Designing a minibinder against a Deltaproteobacteria nucleotidyltransferase domain-containing protein

A single tyrosine marks the binding site on this target, a nucleotidyltransferase domain-containing protein from a Deltaproteobacteria bacterium. To one side of it lie a short strand and neighboring loops, and to the other runs a helical face of mostly nonpolar residues ending near a glutamate. The binder is a miniprotein of 93 residues. All structures and binding outcomes described here come from computational prediction, and none has been measured.

Target sequence: MESALLRTRLARALEAHGDVELALLFGSRARGDAGPSSDIDVAVIGRSIDAIGLAIELTDAIGIPVDVVDLSGDPPLALLLAVLHDGIKINEGRPGAYGRFLARSLMVLETDLPAHRAMQRAFIRRVAARGLSGGR

Starting binder sequence: SLEDLSEEELEKLAEGFPLAKRYFRVAMRIIKMDKEIKDKEKRLIQLDQMQSVVDYLKEEVKKVKNKEEKKLIKAILKFLEKYIKTKKEELES

Computed backbone of the complex, before any changes:
């Protein structure tokens, strides 16, 4: 299934989920290097996200296994970097949610706190060397 | 004007202002991410997505109280926006 068609079908399935303020396709399907058996990786931001329940509903709607990760709150840095690197917007249930998410995430990554910044840079460098998008 | 300053000039001016320095680093990260994308169609999508970041940050900068820092941050955002526009035009032509 082509990435653009997949995103359109995912967006339609997400219309019933008002708790989802933003959804992004990421991973191999966003990069265009997915095989036929590749799972669909979806990142979501919202209120009280039930990631497992949403994954089941999206899988039923699409017919291909969908993995849902919740980026609300304080997600693991590796997950955040994967979504920043590969992510393509599926839908924007709350106007402006996409720009806000990216801007805030990028501002956090560029914090001027020396210890935090040193840890972020070391982690980012390690992840980039290992092919973050392929290593989920 | 500040809008015509080079990347190096903006970096030097931003060193005196913690928030402006953070904005400059965000701009450089966005540019770095763009340079790492090889697929033309994905690159165009990512540039549109980065324009959404610029649009959000333009509203946030209105809240900055320090007049000199606000002016510098606006210059940094204009530099980034010009980069995005230029690269989109190059890819679409």
């Amino acid at each position: 299934m082509e990435s653009a068609l997949l995103r359109t079908r995912l967006a339609r399935a997400l219309e019933a989920h008002g708790d989802v303020e933003l959804a992004l396709l990421f991973g191999s399907r966003a990069r265009g290097d997915a095989g036929p058996s590749s799972d669909i990786d979806v990142a979501v931001i919202g209120r009280s996200i039930d990631a497992i329940g949403l994954a089941i509903e999206l899988t039923d709607a699409i017919g291909i296994p969908v993995d849902v990760v919740d980026l609300s709150g304080d997600p693991p840095l590796a997950l955040l970097l994967a979504v920043l690197h590969d992510g393509i917007k599926i839908n924007e249930g709350r106007p402006g949610a996409y720009g806000r998410f990216l801007a805030r995430s990028l501002m956090v990554l560029e914090t001027d706190l020396p210890a935090h910044r040193a840890m972020q840079r070391a982690f980012i460098r390690r992840v980039a060397a290992r092919g973050l998008s392929g290593g989920r | 004007s500040l809008e015509d300053l080079s990347e190096e000039e903006l970096e030097k001016l931003a060193e005196g202002f913690p928030l402006a320095k953070r904005y400059f680093r965000v701009a450089m990260r966005i540019i770095k991410m763009d340079k790492e994308i090889k697929d033309k169609e994905k690159r165009l999508i990512q540039l549109d997505q980065m324009q959404s970041v610029v649009d959000y940050l333009k509203e946030e900068v209105k809240k900055v109280k320090n007049k000199e820092e606000k002016k510098l941050i606006k210059a940094i955002l204009k530099f980034l926006e010009k980069y995005i526009k230029t690269k989109k035009e190059e890819l679409e032509s």

The binder's second helix lies against target L106, M107 and E110. Its third helix runs from target D86, past the strand residues I88 and K89 and the tyrosine, Y98, to A103. Each step edits the parent sequence, meaning the best design so far, and is judged against it.

Step 1. The edit I30→M lies in the binder's second helix, where isoleucine rests against target L106. Predicted affinity for the variant goes down. Methionine still reaches L106, but binder R29 loses its contact with target L109. A flexible, unbranched side chain may support this patch less well than the more rigid isoleucine. The parent sequence keeps I30.

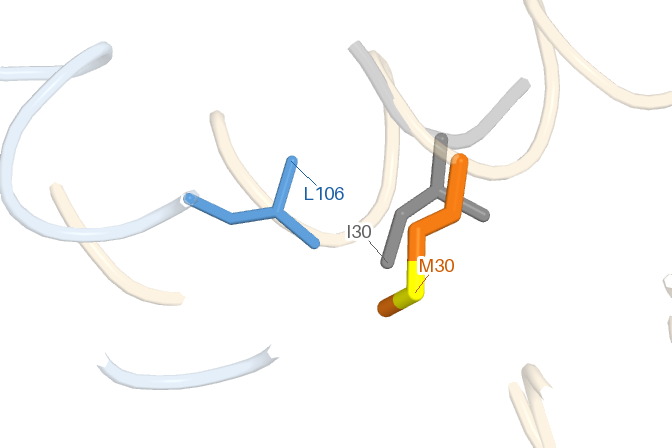
Binder edit I30→M beside target L106, with the old side chain in gray, the new one in orange and the target's residues in blue. Here and below, any dashes link polar atoms that lie close in one sampled model; the text goes by what most predictions agree on, which may be fewer bonds.

Step 2. K42→H, in the third helix, replaces a lysine that forms a salt bridge with target D86. The edit is predicted to improve binding. Histidine hydrogen-bonds to the backbone of D86 and lies against both D86 and target I88. An exposed salt bridge often contributes little because water competes for both charges, so a compact ring offering a hydrogen bond and a packing surface is plausibly the better fit. H42 enters the parent sequence.

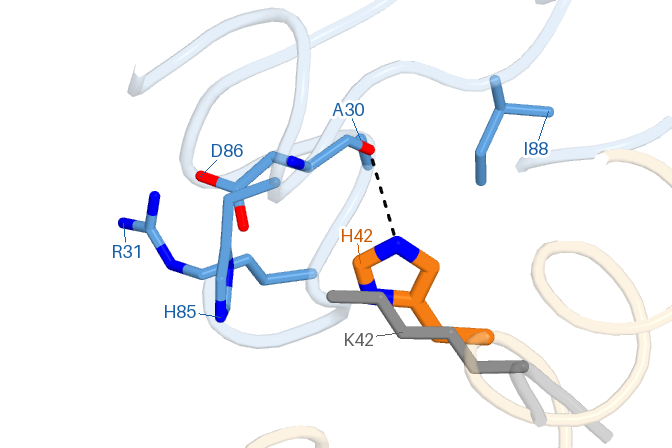
Binder edit K42→H, shown with target A30, R31, H85, D86 and I88.

Step 3. Q49→D alters a third-helix glutamine that hydrogen-bonds to the backbone of target G87 and K89 and to Y98, while lying against I88 and Y98. Under this edit, the modelled interface becomes much weaker. Aspartate makes no lasting contact with the target. Binder H42 and I45 also lose target I88, and binder Y56 loses target G99. Being shorter, charged and unable to donate a side-chain hydrogen bond, aspartate probably cannot stand in for the amide. Q49 stays.

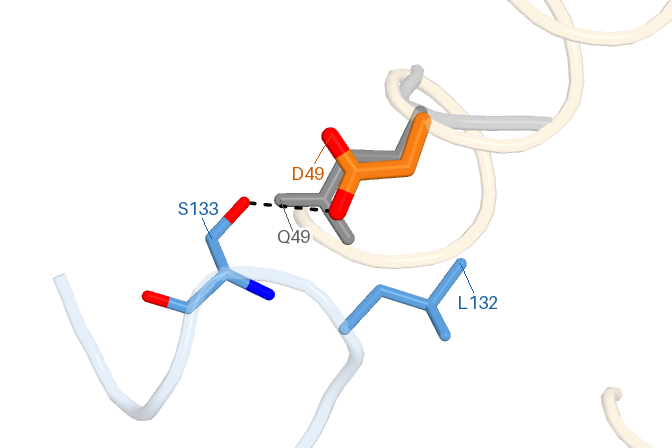
Binder edit Q49→D near target L132 and S133, with the old binder overlaid on the new pose.

Step 4. Y23→R replaces a second-helix tyrosine that leans on target M107. The computed effect on binding is strongly unfavorable. Arginine only grazes M107, and binder R22 and V26 lose touch with target E110, although binder Q46 gains a hydrogen bond to the backbone of target G87. Methionine pairs well with aromatic rings, and a mobile, charged side chain is likely a poor substitute for that broad surface. Y23 is retained.

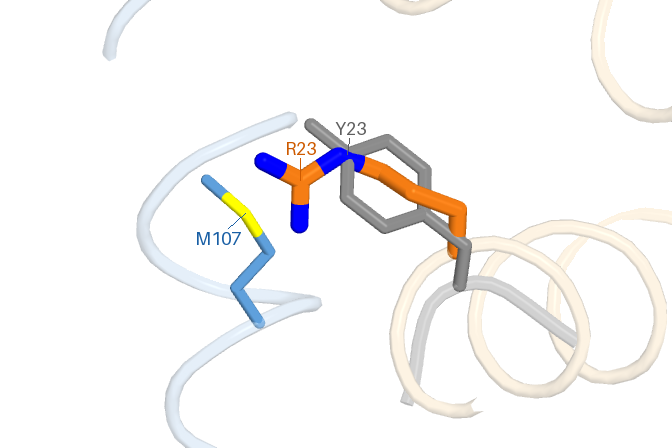
Binder edit Y23→R beside target M107.

Step 5. D39→N falls in the binder loop before the third helix, where aspartate just brushes target R31. Predicted affinity for this variant goes up. Asparagine makes only glancing contact with target R31 and G32, so the contacts do not explain the gain. Removing a negative charge might help near target D86, or might settle the binder's own loop, but both ideas are conjecture. N39 is carried forward alongside H42.

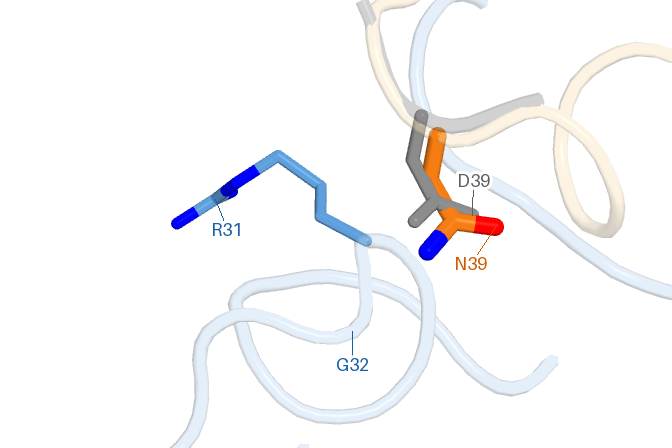
Binder edit D39→N, shown with target R31 and G32.

Step 6. Q49→D is now made in the parent sequence that carries N39. Here the glutamine bonds to the backbone of target G87 and K89, and both bonds to and rests against Y98. The edit is predicted to weaken binding severely. Aspartate still touches Y98, but the hydrogen bonds are gone and the binder shifts on the target. Binder M33 loses target H85, while binder H42 loses target R31 and its bond to the D86 backbone. A similar result in both backgrounds suggests that Q49 helps hold the whole binder in register, and it remains in place.

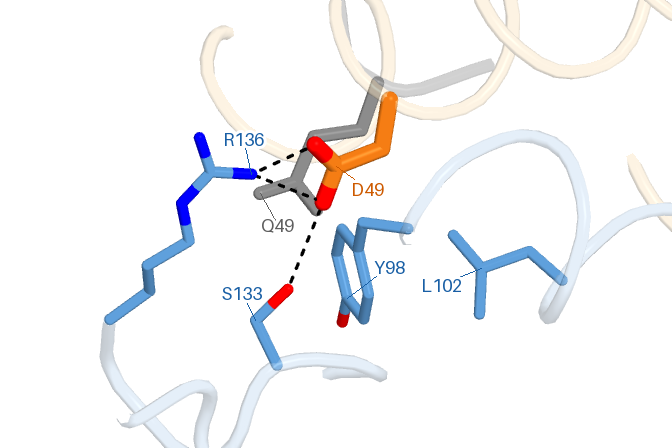
Binder edit Q49→D with target Y98, L102, S133 and R136, the old binder overlaid on the new pose.

Step 7. Q46→K changes a third-helix glutamine that hydrogen-bonds to the backbone of target H85. With this edit, the interface is expected to become stronger. Lysine bonds to the backbone of target L84 and G87 and lies along I88. Its neighbors adjust as well. Binder N39 settles against target R31, H42 gives up target I88 and bonds to the backbone of target A30, and Q49 gains contact with target K89 while losing its hydrogen bonds to G87 and Y98. Backbone carbonyls at the end of a helix are good partners for an ammonium group, which probably explains why lysine suits this spot. K46 joins the parent sequence.

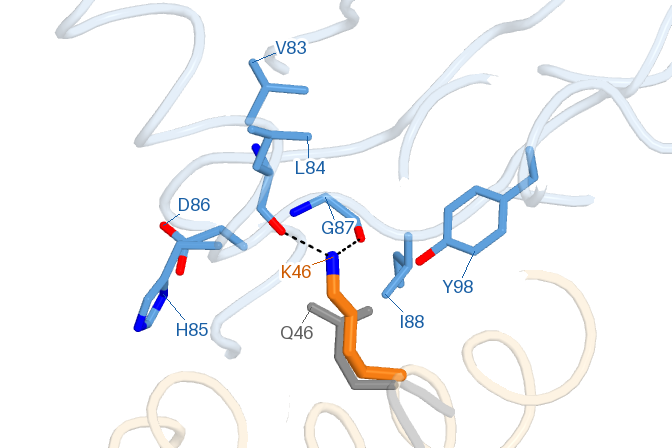
Binder edit Q46→K, shown with target V83, L84, H85, D86, G87, I88 and Y98.

Step 8. R22→K, in the second helix, replaces an arginine that touches target M107 and T111 and hydrogen-bonds to T111. The computed effect on binding is about neutral. Lysine keeps M107 and exchanges T111 for contact with target E110. The bond to T111 therefore seems dispensable, or is offset by the new contact. The parent sequence keeps R22.

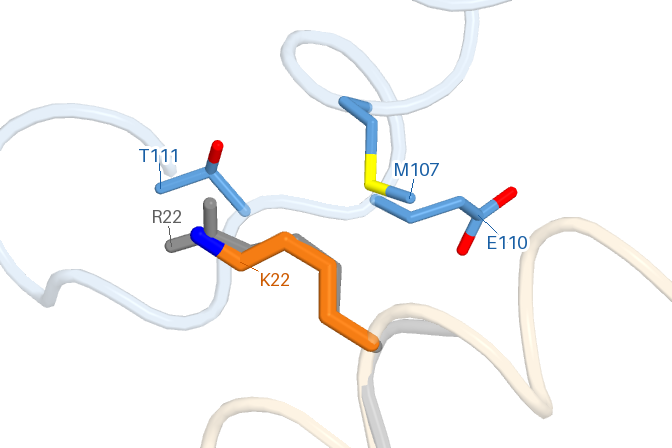
Binder edit R22→K beside target M107, E110 and T111.

Step 9. L57→F enlarges a third-helix leucine that sits against target A103 and M107. Predicted affinity for the variant stays about the same. Phenylalanine touches the same residues. The patch apparently has room for a larger nonpolar group but offers it nothing extra, and L57 stays.

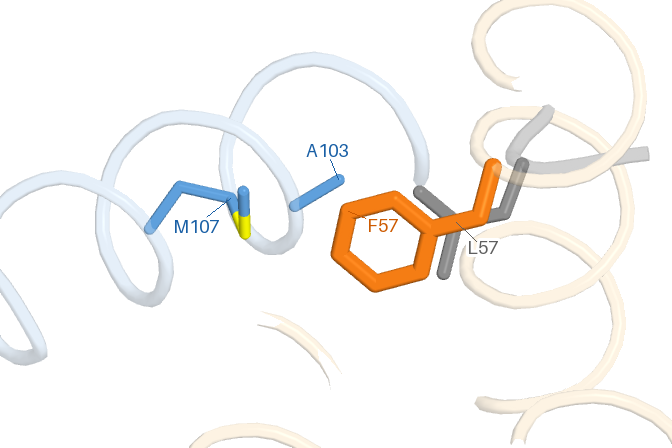
Binder edit L57→F beside target A103 and M107.

Step 10. R22→L returns to the arginine that lies against target M107 and bonds to T111, this time removing the charge. The edit has no appreciable effect on predicted binding. Like lysine, leucine touches target M107 and E110, and elsewhere binder K46 gains a hydrogen bond to target Y98. Arginine, lysine and leucine all offer a stretch of hydrocarbon to M107, which may be all this position needs. R22 is kept.

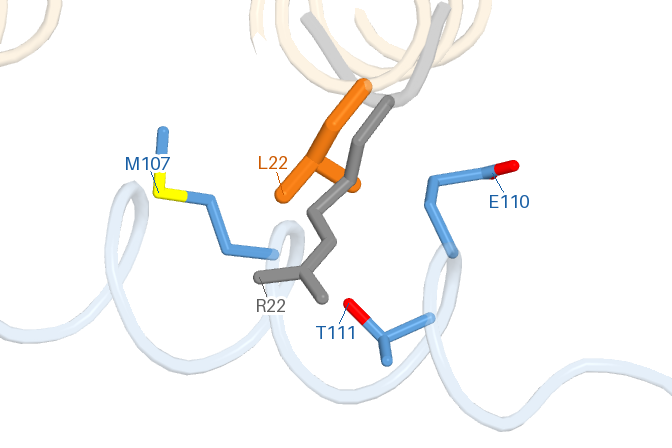
Binder edit R22→L beside target M107, E110 and T111.

Step 11. Q49→V puts a small nonpolar residue in place of the glutamine, which now nestles among target I88, K89 and Y98 and bonds to the K89 backbone. Under this edit, the predicted interface becomes far weaker. The variant cannot be placed on the target with any certainty, so its contacts cannot be read. Valine lacks both the reach and the polar tip of glutamine, and its branching near the backbone is less suited to a helix, so several causes are possible. The edit is discarded.

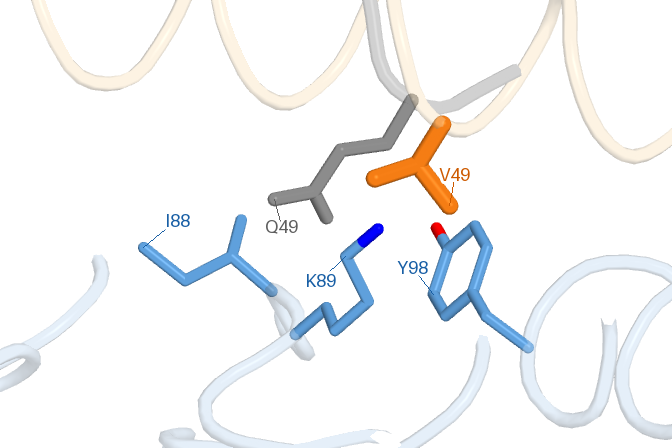
Binder edit Q49→V with target I88, K89 and Y98, the variant overlaid on the earlier design's pose.

Step 12. E41→K reverses the charge of a third-helix glutamate that only skims target S3. The modelled effect on binding is essentially nil. Lysine makes an equally faint contact with target E2 and forms no salt bridge. The position is probably too peripheral for its charge to matter, and E41 remains.

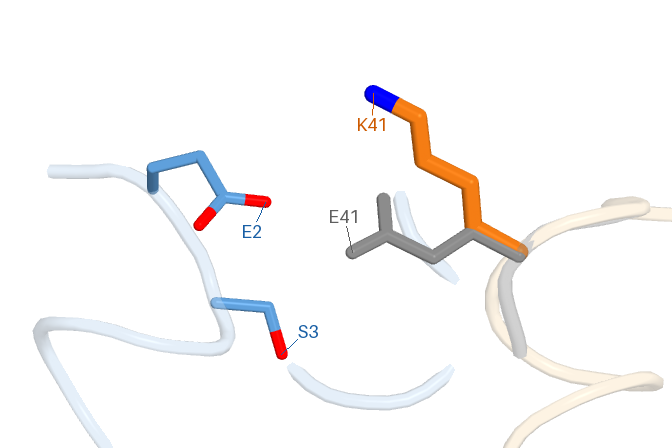
Binder edit E41→K near target E2 and S3.

Step 13. L57→N places a polar amide where leucine covers target A103 and M107. Predicted affinity for the variant drops sharply. Asparagine loses M107 and scarcely reaches A103, and at the other end of the helix binder H42 loses its bond to the backbone of target A30. Since phenylalanine is tolerated here, the requirement appears to be a sizeable nonpolar group, with some freedom in shape. L57 is retained.

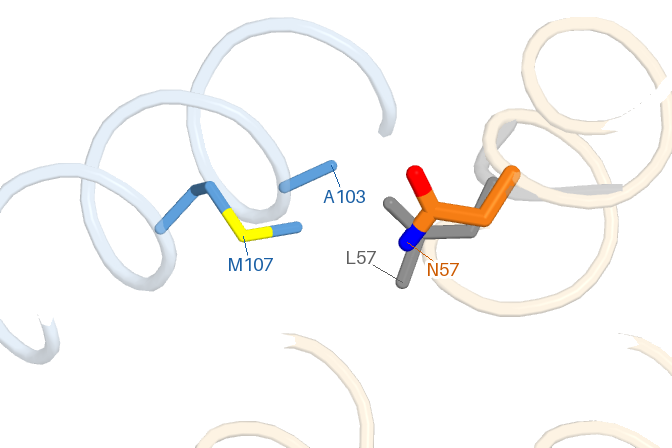
Binder edit L57→N beside target A103 and M107.

Step 14. R29→A truncates a second-helix arginine that lies against target L106 and forms a salt bridge with E110. The edit leaves predicted binding roughly unchanged. Alanine is hardly in contact with either residue, while binder S52 gains a hydrogen bond to the backbone of target G99. Either the salt bridge is worth little or the new bond makes up for it. The parent sequence keeps R29.

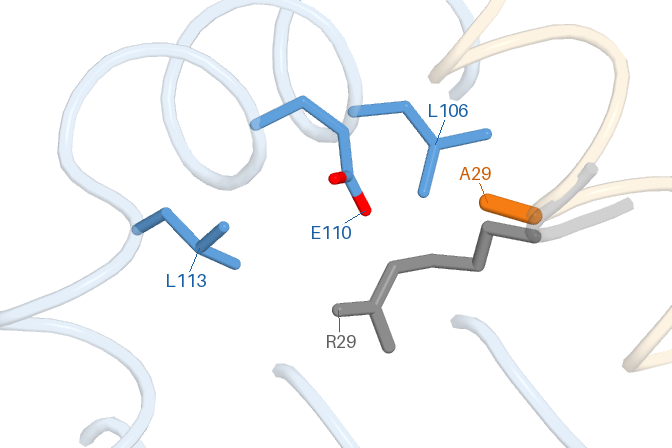
Binder edit R29→A, shown with target L106, E110 and L113.

Step 15. E41→D shortens the binder glutamate that lies at the fringe of target S3. Under this edit, the computed interface becomes neither stronger nor weaker. Aspartate has no persistent contact with the target. Together with the lysine variant, this suggests that position 41 contributes little to the interface. E41 stays.

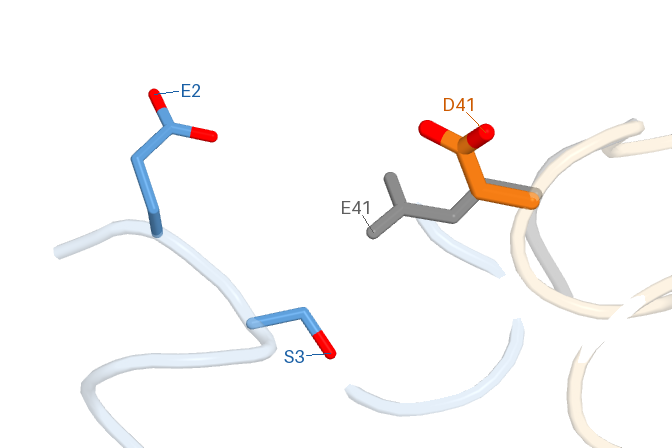
Binder edit E41→D near target E2 and S3.

Step 16. Q49→E keeps the length of the glutamine that contacts target I88, K89 and Y98, but turns its amide into a carboxylate. The predicted effect on binding is unfavorable, though less so than with aspartate or valine. Glutamate retains a bond to the K89 backbone and both touches and hydrogen-bonds to Y98. It no longer lies against I88 or K89, and binder Y56 loses target G99. The series suggests that length preserves part of the interaction, while the neutral amide, able to donate as well as accept hydrogen bonds, supplies the rest. Q49 is kept.

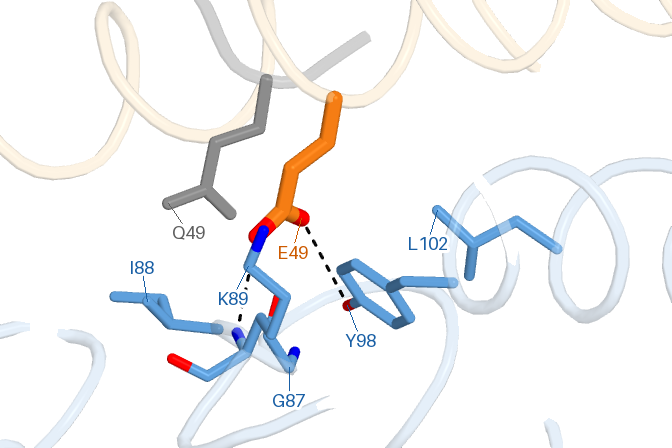
Binder edit Q49→E, shown with target G87, I88, K89, Y98 and L102.

Step 17. S52→V changes a third-helix serine in light contact with target Y98 and G99. Predicted affinity for the variant goes down. Valine only brushes G99, and contacts change farther away. Binder N39 loses target R31, H42 loses its bond to target A30, and K46 loses target I88, while H42 regains I88 and Q49 regains its bond to Y98. The branched side chain may nudge the helix out of its preferred seating, although the local contacts do not show how. S52 remains.

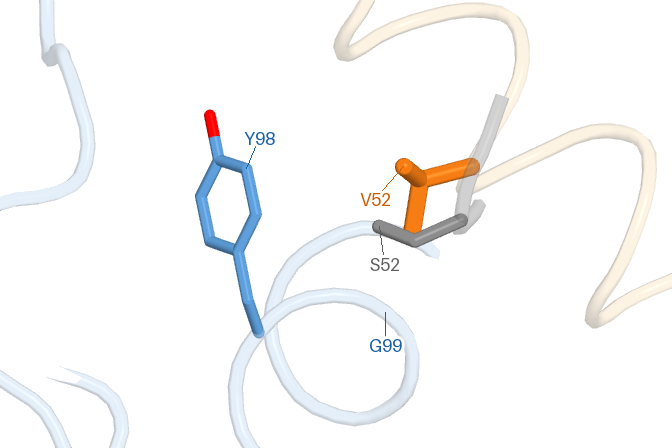
Binder edit S52→V beside target Y98 and G99.

Step 18. R25→F replaces a second-helix arginine that lies against target E110. The edit is predicted to weaken binding. Phenylalanine still touches E110, but binder V26 loses that contact, R29 loses its salt bridge, and H42 loses its bond to target A30. The salt bridge alone is an unlikely explanation, given step 14. More plausibly, a bulky nonpolar ring is a poor neighbor for the glutamate and disturbs the surrounding fit. R25 is retained.

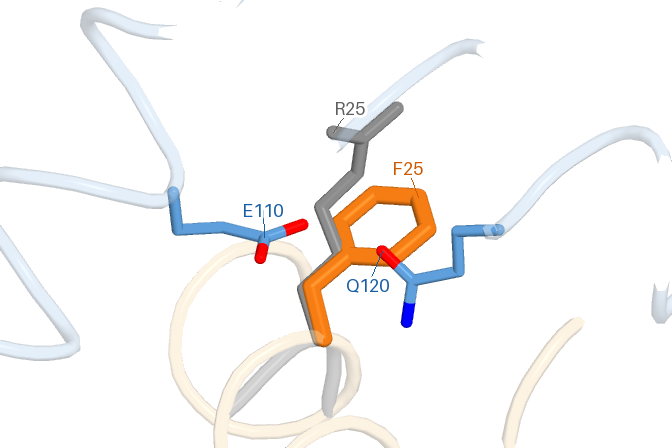
Binder edit R25→F with target E110 and Q120, the old binder overlaid on the new pose.

The best design overall is the one from step 7, carrying D39→N/K42→H/Q46→K. It is predicted to bind far better than the starting design, and its interface is modelled with confidence.

Final binder sequence: SLEDLSEEELEKLAEGFPLAKRYFRVAMRIIKMDKEIKNKEHRLIKLDQMQSVVDYLKEEVKKVKNKEEKKLIKAILKFLEKYIKTKKEELES

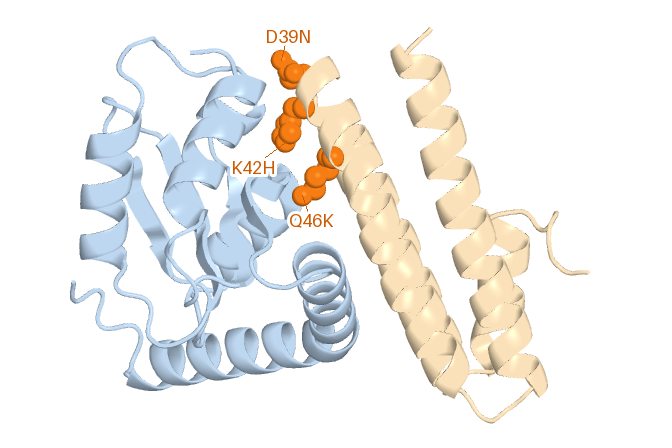
The final complex, with the target in pale blue, the binder in pale orange and the side chains that differ from the start as orange spheres.

For this target, the predictions favor a binder that meets exposed backbone with well-placed polar groups and covers the helical face with nonpolar ones. The polar part centers on binder Q49, whose long, neutral amide reaches the target K89 backbone beside I88 and Y98. Shorter or acidic replacements are disfavored. Nearby, the preferred binder residues are lysine at 46 for the backbone of target L84 and G87, histidine at 42 for that of A30 and D86, and asparagine over aspartate at 39.

On the helical face, the predictions favor tyrosine at binder position 23 against target M107, leucine or phenylalanine at 57 against A103 and M107, and isoleucine over methionine at 30 against L106. Binder V26, V53 and Y56 also cover this face, though no edit tests them. The changes to avoid are arginine at 23, a small polar residue at 57, valine in place of the serine at 52, and an aromatic ring in place of the arginine at 25. Binder positions 22, 29 and 41 tolerate the replacements tried, and neither of the starting salt bridges appears essential.